Our target was a YqcC-like domain-containing protein from Pseudoalteromonas, with this sequence: MDHPVWQLLDELEHTLREAELWQAKPVPAQALLSVQPFCCDTLRFEQWLQFVFIVKMRALIQSGAALPANMAIAPMAEVSFAQHPDYQALHSVLQRLDSVVSESAPC

The starting binder was this nanobody: EVQLLESGGGEVQPGGSLRLSCAASGFIFSLSIMSWYRQAPGKQREWVSTISHEGGTAYAESVKGRFTISRDNAKNTLYLQMSSLRAEDTAVYYCAKHNFGGLDSDDDDLFGVYWGQGTLVTVKP

Modelled complex:
């Protein structure tokens, strides 16, 4: 998919894998159905990125649905990954996602 | 329904302090990720600070060392303690709840924020 946001999602996946935050084991299906912010009652933030955020964003792009107009996930990287050796790469890709998605909102 | 009501704004002299409050309802506050944003006249809304459900915090560089975000889960209340206020801190301050739903969440405003009505902070020259 040549969508600019799709390319950023691929970069996020790559960055999570390089940071050793991408897990091979699935999360329980019920954890993905949480109604709480980023499934915080069932998932760590990196699990939410892997199993919820990337999956949902890719589905939206593939269906041609509108992307979020005011996306704001990069601040959570400041909180969650501050002590991680790959923090700068993780924060950078999430900031770019927030910016690109928010700027592509329809007028 | 998510409801966020900010209070505590007002006029203050440079170097002064204010404490903003945000009363929250309509969701499980103790599990939420909360932020403060602000919007100065003629400018875009900008992120100020975030607090996680576990109490981890992050701040915009322009406010580090001067502002403190906190939460009281027993009172369903978010706070912003502002000190060493400057003229450039003049803005409407908004409480925000991050919308990070699960896989089956509705698509409206997904991954964004729910906003309060805002409270005005004016730092007099």
């Amino acid at each position: 998919m040549d969508h600019p946001v799709w390319q950023l999602l691929d970069e996020l996946e790559h960055t999570l894998r390089e940071a050793e935050l991408w897990q091979a084991k699935p999360v329980p299906a019920q954890a993905l159905l949480s109604v709480q912010p980023f499934c915080c009652d069932t998932l760590r933030f990196e699990q939410w990125l892997q199993f919820v955020f990337i999956v949902k964003m890719r589905a939206l792009i593939q269906s041609g649905a509108a992307l979020p107009a005011n996306m704001a996930i990069a601040p959570m990287a400041e909180v969650s990954f501050a002590q991680h050796p790959d923090y700068q790469a993780l924060h950078s890709v999430l900031q770019r996602l927030d910016s690109v998605v928010s700027e592509s909102a329809p007028c | 329904e998510v409801q966020l009501l900010e209070s505590g704004g007002g006029e203050v002299q440079p170097g002064g302090s204010l404490r903003l409050s945000c009363a929250a309802s309509g969701f499980i506050f103790s599990l939420s990720i909360m932020s403060w944003y602000r919007q100065a006249p003629g400018k875009q809304r900008e992120w100020v600070s975030t607090i996680s459900h576990e109490g981890g915090t992050a701040y915009a560089e322009s406010v580090k060392g001067r502002f403190t975000i906190s939460r009281d889960n027993a009172k369903n209340t978010l706070y912003l303690q502002m000190s060493s206020l400057r003229a450039e801190d003049t803005a409407v301050y908004y409480c925000a709840k991050h919308n990070f739903g699960g896989l089956d969440s509705d698509d409206d405003d997904l991954f964004g924020v729910y906003w309060g009505q805002g409270t005005l902070v004016t730092v007099k020259p």

The site combined the target's helical residues, including W48, F53, K56, M76 and V79, with its loops around S34 and from P68 to A72. Numbering runs sequentially along each chain and follows no antibody scheme. All structures and shifts in binding were computed, and none was checked by experiment.

## Variant 1: F100M/L110I

We begin in the binder's CDR3, where F100 lay against the target's P37, F38, W48 and I73, and L110 against target K56. Prediction suggested that F100M/L110I might render the binder less potent than the start, which remained the running best. No reliable pose emerged, and neither change could be blamed alone.

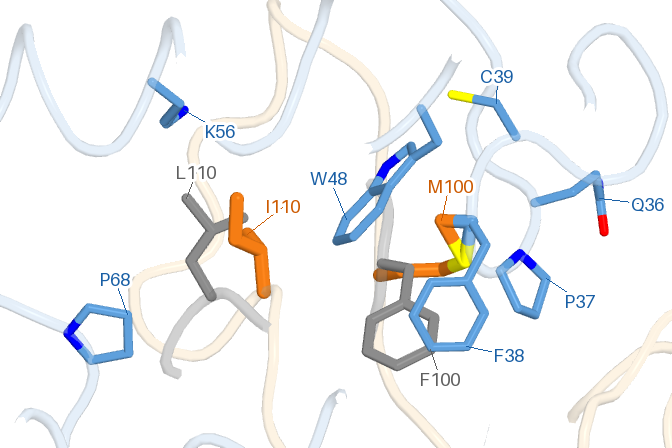
F100M/L110I is shown near target F38, W48 and K56, with old side chains gray, new ones orange and target residues blue. Throughout, dashed lines are the polar contacts of just the one model drawn; the discussion ignores those that don't recur across predictions.

## Variant 2: A58F

In CDR2, A58 rested on the target's E78 and V79. Given A58F, predicted binding dropped. The binder could not be placed with confidence, perhaps because a ring needed more room than this helix left.

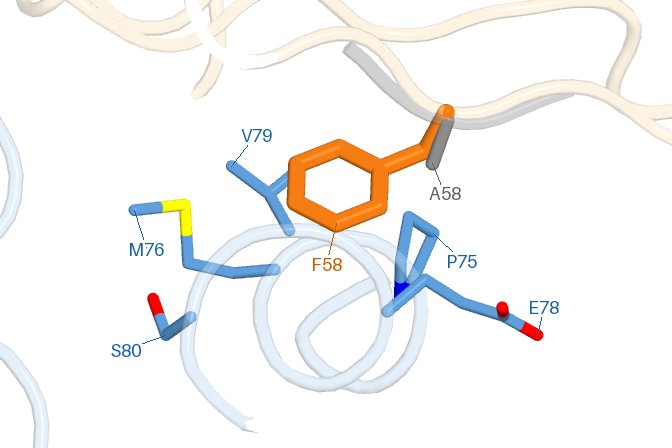
A58F is laid onto the earlier pose beside target E78 and V79.

## Variant 3: H53V

The next change, H53V, replaced a CDR2 histidine that touched target C40. The computed outcome was a decline. The pose was uncertain, but a short, branched valine may have lacked the histidine's reach or polarity.

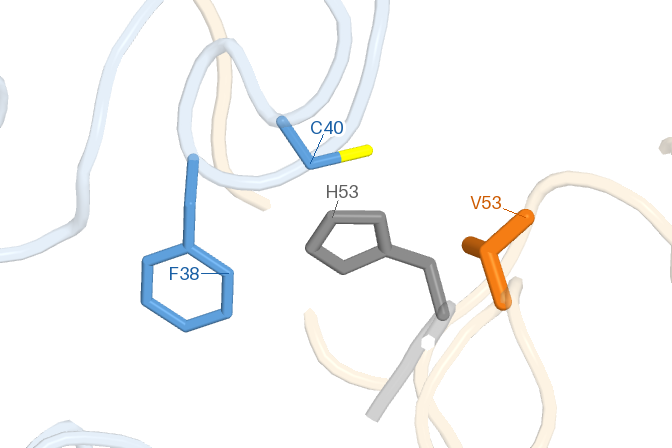
H53V is shown with target F38 and C40.

## Variant 4: G101R

The backbone of G101, in CDR3, hydrogen-bonded to target W48. G101R was predicted to make the binder less potent. No dependable complex resulted. Glycine allows turns that other residues resist, so arginine may have strained or crowded the loop.

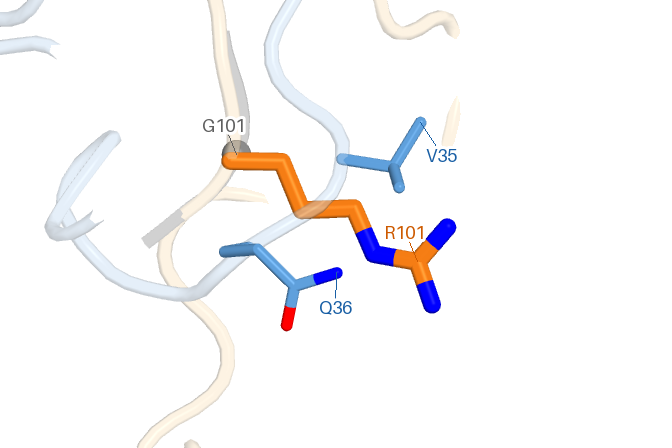
G101R appears beside target V35 and Q36.

## Variant 5: F111L

Further along CDR3, F111 nestled among the target's W48, F53, K56, M57, P68 and M71. With F111L, modelled binding fell. The new contacts were unresolved, though leucine probably filled this largely hydrophobic pocket less well than a flat ring.

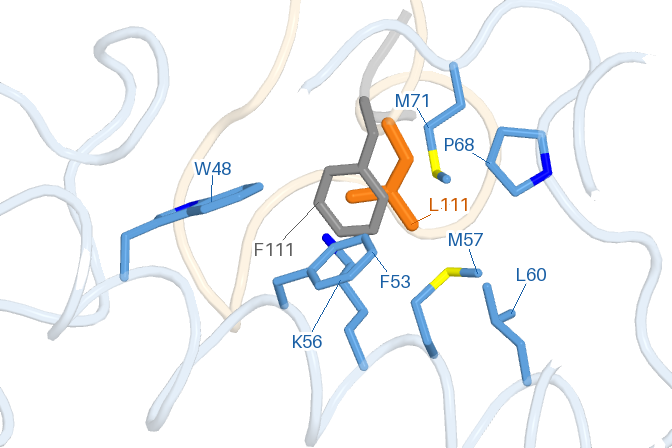
F111L is shown among target W48, F53, M57 and M71.

## Variant 6: T50E

T50E changed a CDR2 threonine that leaned on target V79. The predicted result was weaker binding, with no settled pose. A longer, charged side chain plausibly sat poorly against valine. The starting design was still the running best.

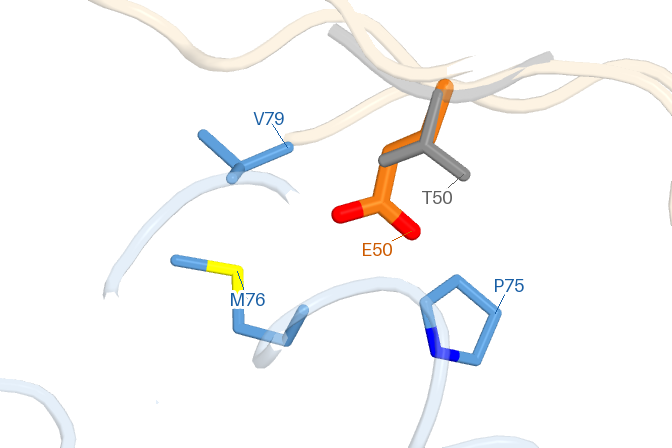
T50E appears with target P75, M76 and V79.

## Variant 7: K97V

Now consider K97, at the base of CDR3, which had no lasting contact with the target. K97V was predicted to render the binder more potent, and this became the running best. Valine made no steady contact either, while binder H98 gained target P75 and binder I33 lost target F38. The contacts did not explain the gain, which may have come through the loop's shape.

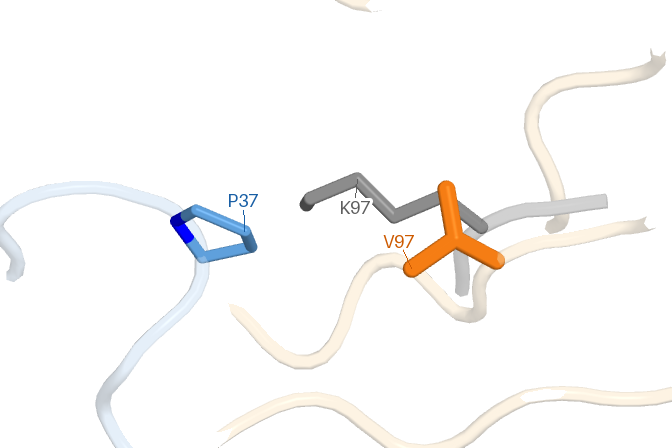
K97V is shown near target P37.

## Variant 8: L103G

In CDR3, L103 lay on the target's L32 and V55 and shared a backbone hydrogen bond with L32. Given L103G, computed binding dropped. Glycine bonded to the backbone of target S34 instead, and binder L31 reached target C40, but these apparently could not replace leucine's hydrophobic packing.

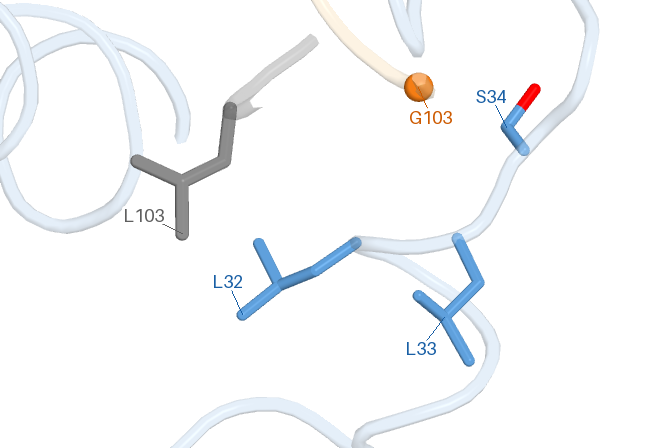
L103G is shown by target L32, L33 and S34, with the old binder laid onto the new pose.

## Variant 9: A58Y

A58Y returned to the CDR2 alanine, which now touched target E78. The predicted outcome was a steep decline, and no trustworthy pose was found. As with phenylalanine, bulk was the likely trouble.

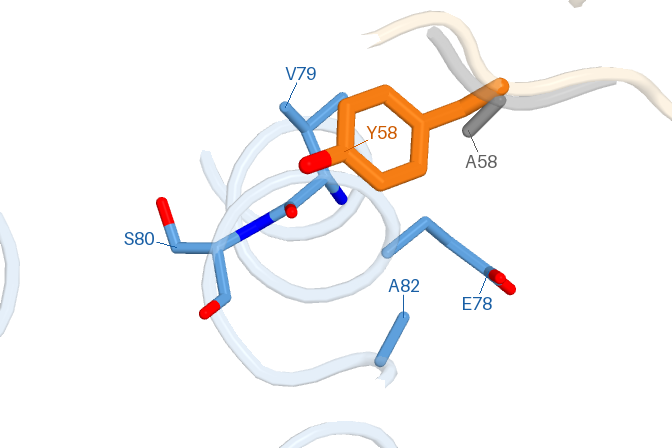
A58Y is laid onto the earlier pose near target E78, V79 and S80.

## Variant 10: F111Y

F111Y added a hydroxyl to the binder's ring in the pocket around target W48, F53 and M57. It was expected to leave the binder far less potent than the running best. The binding geometry became uncertain. Burying a hydroxyl without a partner is costly, and together with leucine this suggested a pocket selective for both shape and polarity.

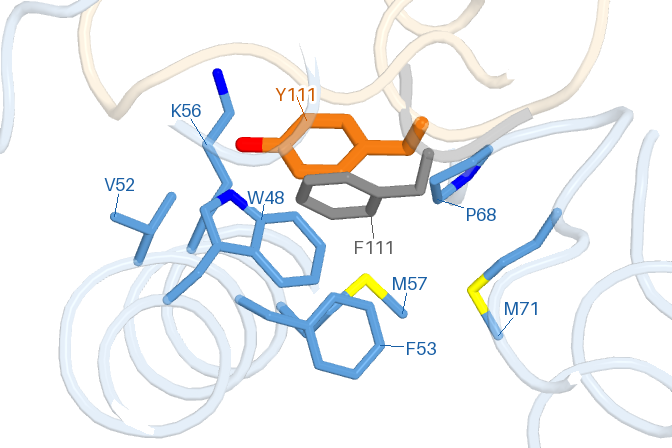
F111Y appears among target W48, V52, F53 and M57.

## Variant 11: G112Q

The neighbouring CDR3 residue, G112, only grazed the target's N70, M71 and A72. With G112Q, predicted binding fell. Glutamine brushed target P68, A69 and N70, and despite gains elsewhere, binder F111 lost its backbone hydrogen bond to target A72. A side chain here may have pushed the loops apart.

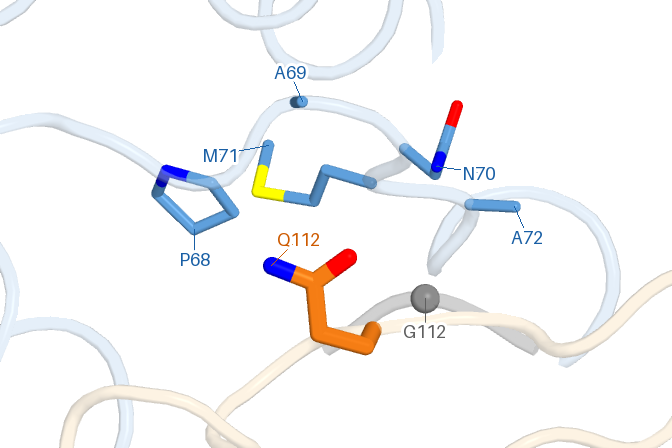
G112Q is shown along target P68 to A72.

## Variant 12: F27A

F27A removed a CDR1 ring that had no consistent contact with the target. The computed outcome was a large decline, without a credible pose. Direct contacts offered no explanation, but the ring may have supported the binder's own loops.

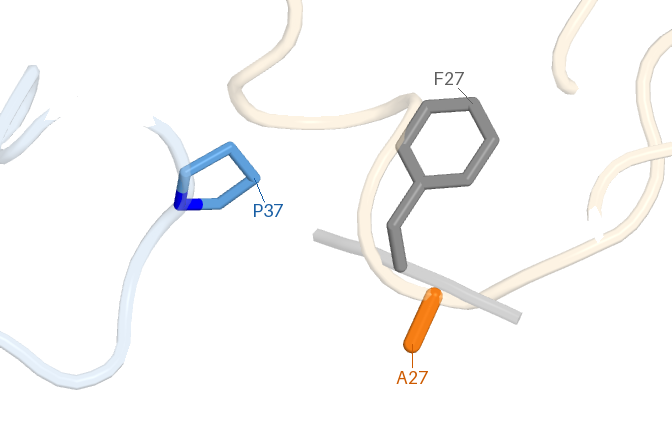
F27A appears near target P37.

## Variant 13: I33W

Also in CDR1, I33 touched the target's C40 and M76. Modelling suggested that I33W might make the binder more potent, and it joined K97V in the running best. Tryptophan spanned target M76 and V79, while binder A58 gained target V79 and binder L103 gained target V52. The broad ring probably covered the helix's hydrophobic face more fully.

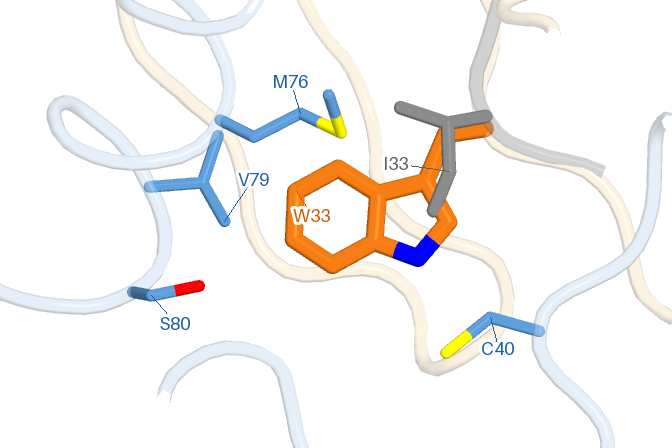
I33W is shown with target C40, M76 and V79.

## Variant 14: V97K/F100M

By now, binder V97 touched target F38, and binder F100 met target C39, C40, F45, W48 and M76. Given V97K/F100M, predicted binding rose, and both changes were carried forward.

The restored lysine had no steady target contact. Methionine kept target C40, W48 and M76, and its backbone hydrogen-bonded to W48. New hydrogen bonds also joined binder H53 to target C40 and binder D104 to target S34. A flexible side chain may have let the loops settle, but neither change was isolated. Notice that F100M had fared differently alongside L110I, before the binder carried W33, so context seemed to matter.

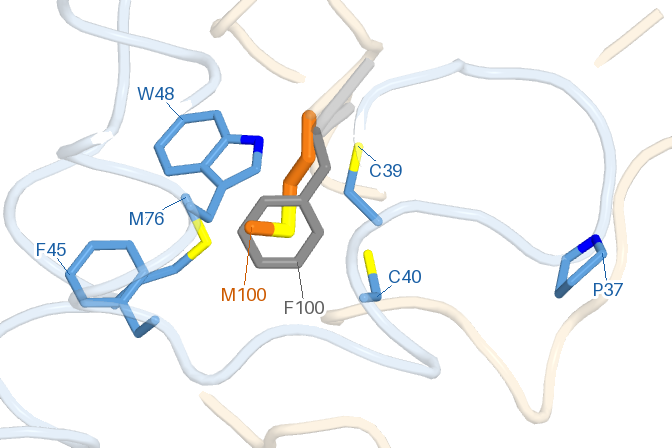
F100M appears among target C40, F45, W48 and M76.

## Variant 15: L31F

L31F enlarged a CDR1 leucine that rested on target D41. The predicted outcome was essentially no change, so the running best kept leucine. Phenylalanine met target P37 and binder W33 gained target F45, while binder H53 lost its hold on target C40. Gains and losses may have cancelled.

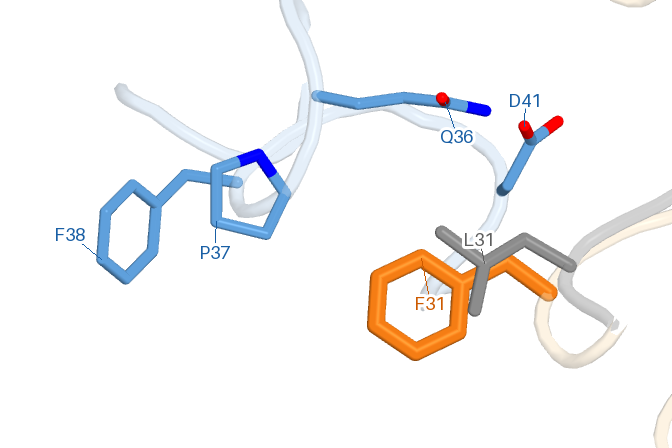
L31F is shown near target P37, F38 and D41.

## Variant 16: D104G

In CDR3, D104 sat against the target's L33 and S34 and hydrogen-bonded to that serine's backbone and side chain. D104G was predicted to render the binder far less potent. Glycine merely skimmed target L32, and binder M100 lost its hydrogen bond to target W48. The aspartate had probably fastened CDR3 to this target loop.

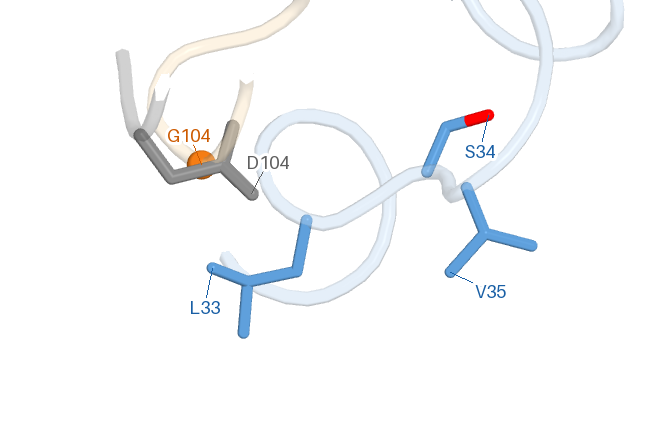
D104G appears beside target L33, S34 and V35.

## Variant 17: G112K

Binder G112 still lay lightly against target N70, M71 and A72. Given G112K, computed binding dropped. Lysine found no stable partner, binder F111 lost target W48, and binder M100 and D104 gave up hydrogen bonding at the interface in whole or in part. Again, an added side chain seemed to displace CDR3.

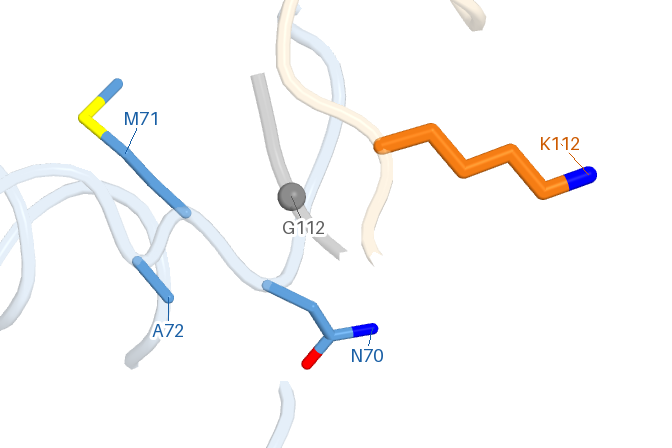
G112K is shown with target N70, M71 and A72.

## Variant 18: G56V/G112I

G56V/G112I replaced a CDR2 glycine at the edge of target V79 and the same CDR3 glycine beside target N70 to A72. The predicted outcome was a sharp decline, with no convincing pose. That fitted the earlier changes at binder position 112, although G56V could also have contributed.

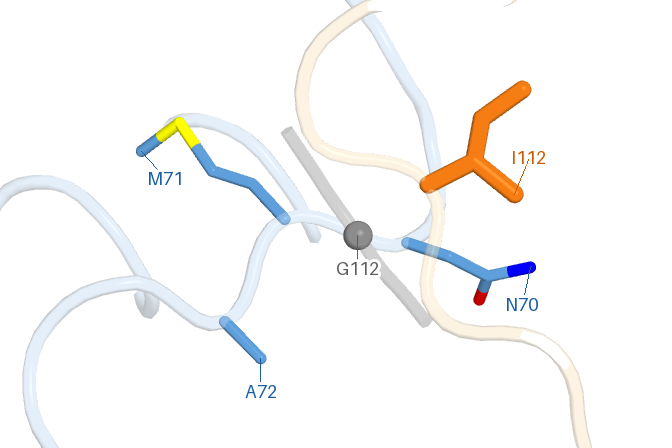
G112I appears beside target N70, M71 and A72.

## What this target wanted

The best design overall was variant 14, predicted to bind far better than the start and differing from it only by I33W/F100M: EVQLLESGGGEVQPGGSLRLSCAASGFIFSLSWMSWYRQAPGKQREWVSTISHEGGTAYAESVKGRFTISRDNAKNTLYLQMSSLRAEDTAVYYCAKHNMGGLDSDDDDLFGVYWGQGTLVTVKP

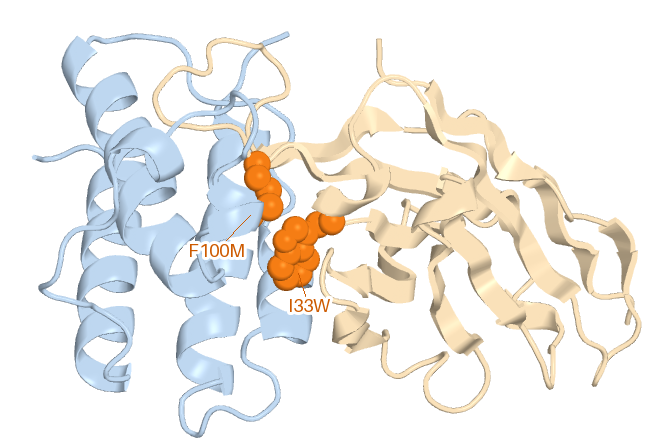
The final complex is shown with the target pale blue, the binder pale orange and the side chains changed by I33W/F100M as orange spheres.

So what should we take away? The predictions favored a CDR3 with phenylalanine at 111 in the pocket around target W48, F53 and M57, leucine at 103 against target L32 and V55, and aspartate at 104 hydrogen-bonding to target S34. They favored a broad tryptophan at binder position 33 over target M76 and V79, and histidine at 53 by target C40. Methionine suited binder position 100 in the company of W33, K97 and L110, while position 31 accepted either leucine or phenylalanine.

Elsewhere on the binder, the predictions favored staying small, with threonine at 50, alanine at 58 and glycine at 101 and 112. They argued against glutamate at 50, aromatic bulk at 58, leucine or tyrosine at 111, and stripping the side chains from 27, 103 or 104.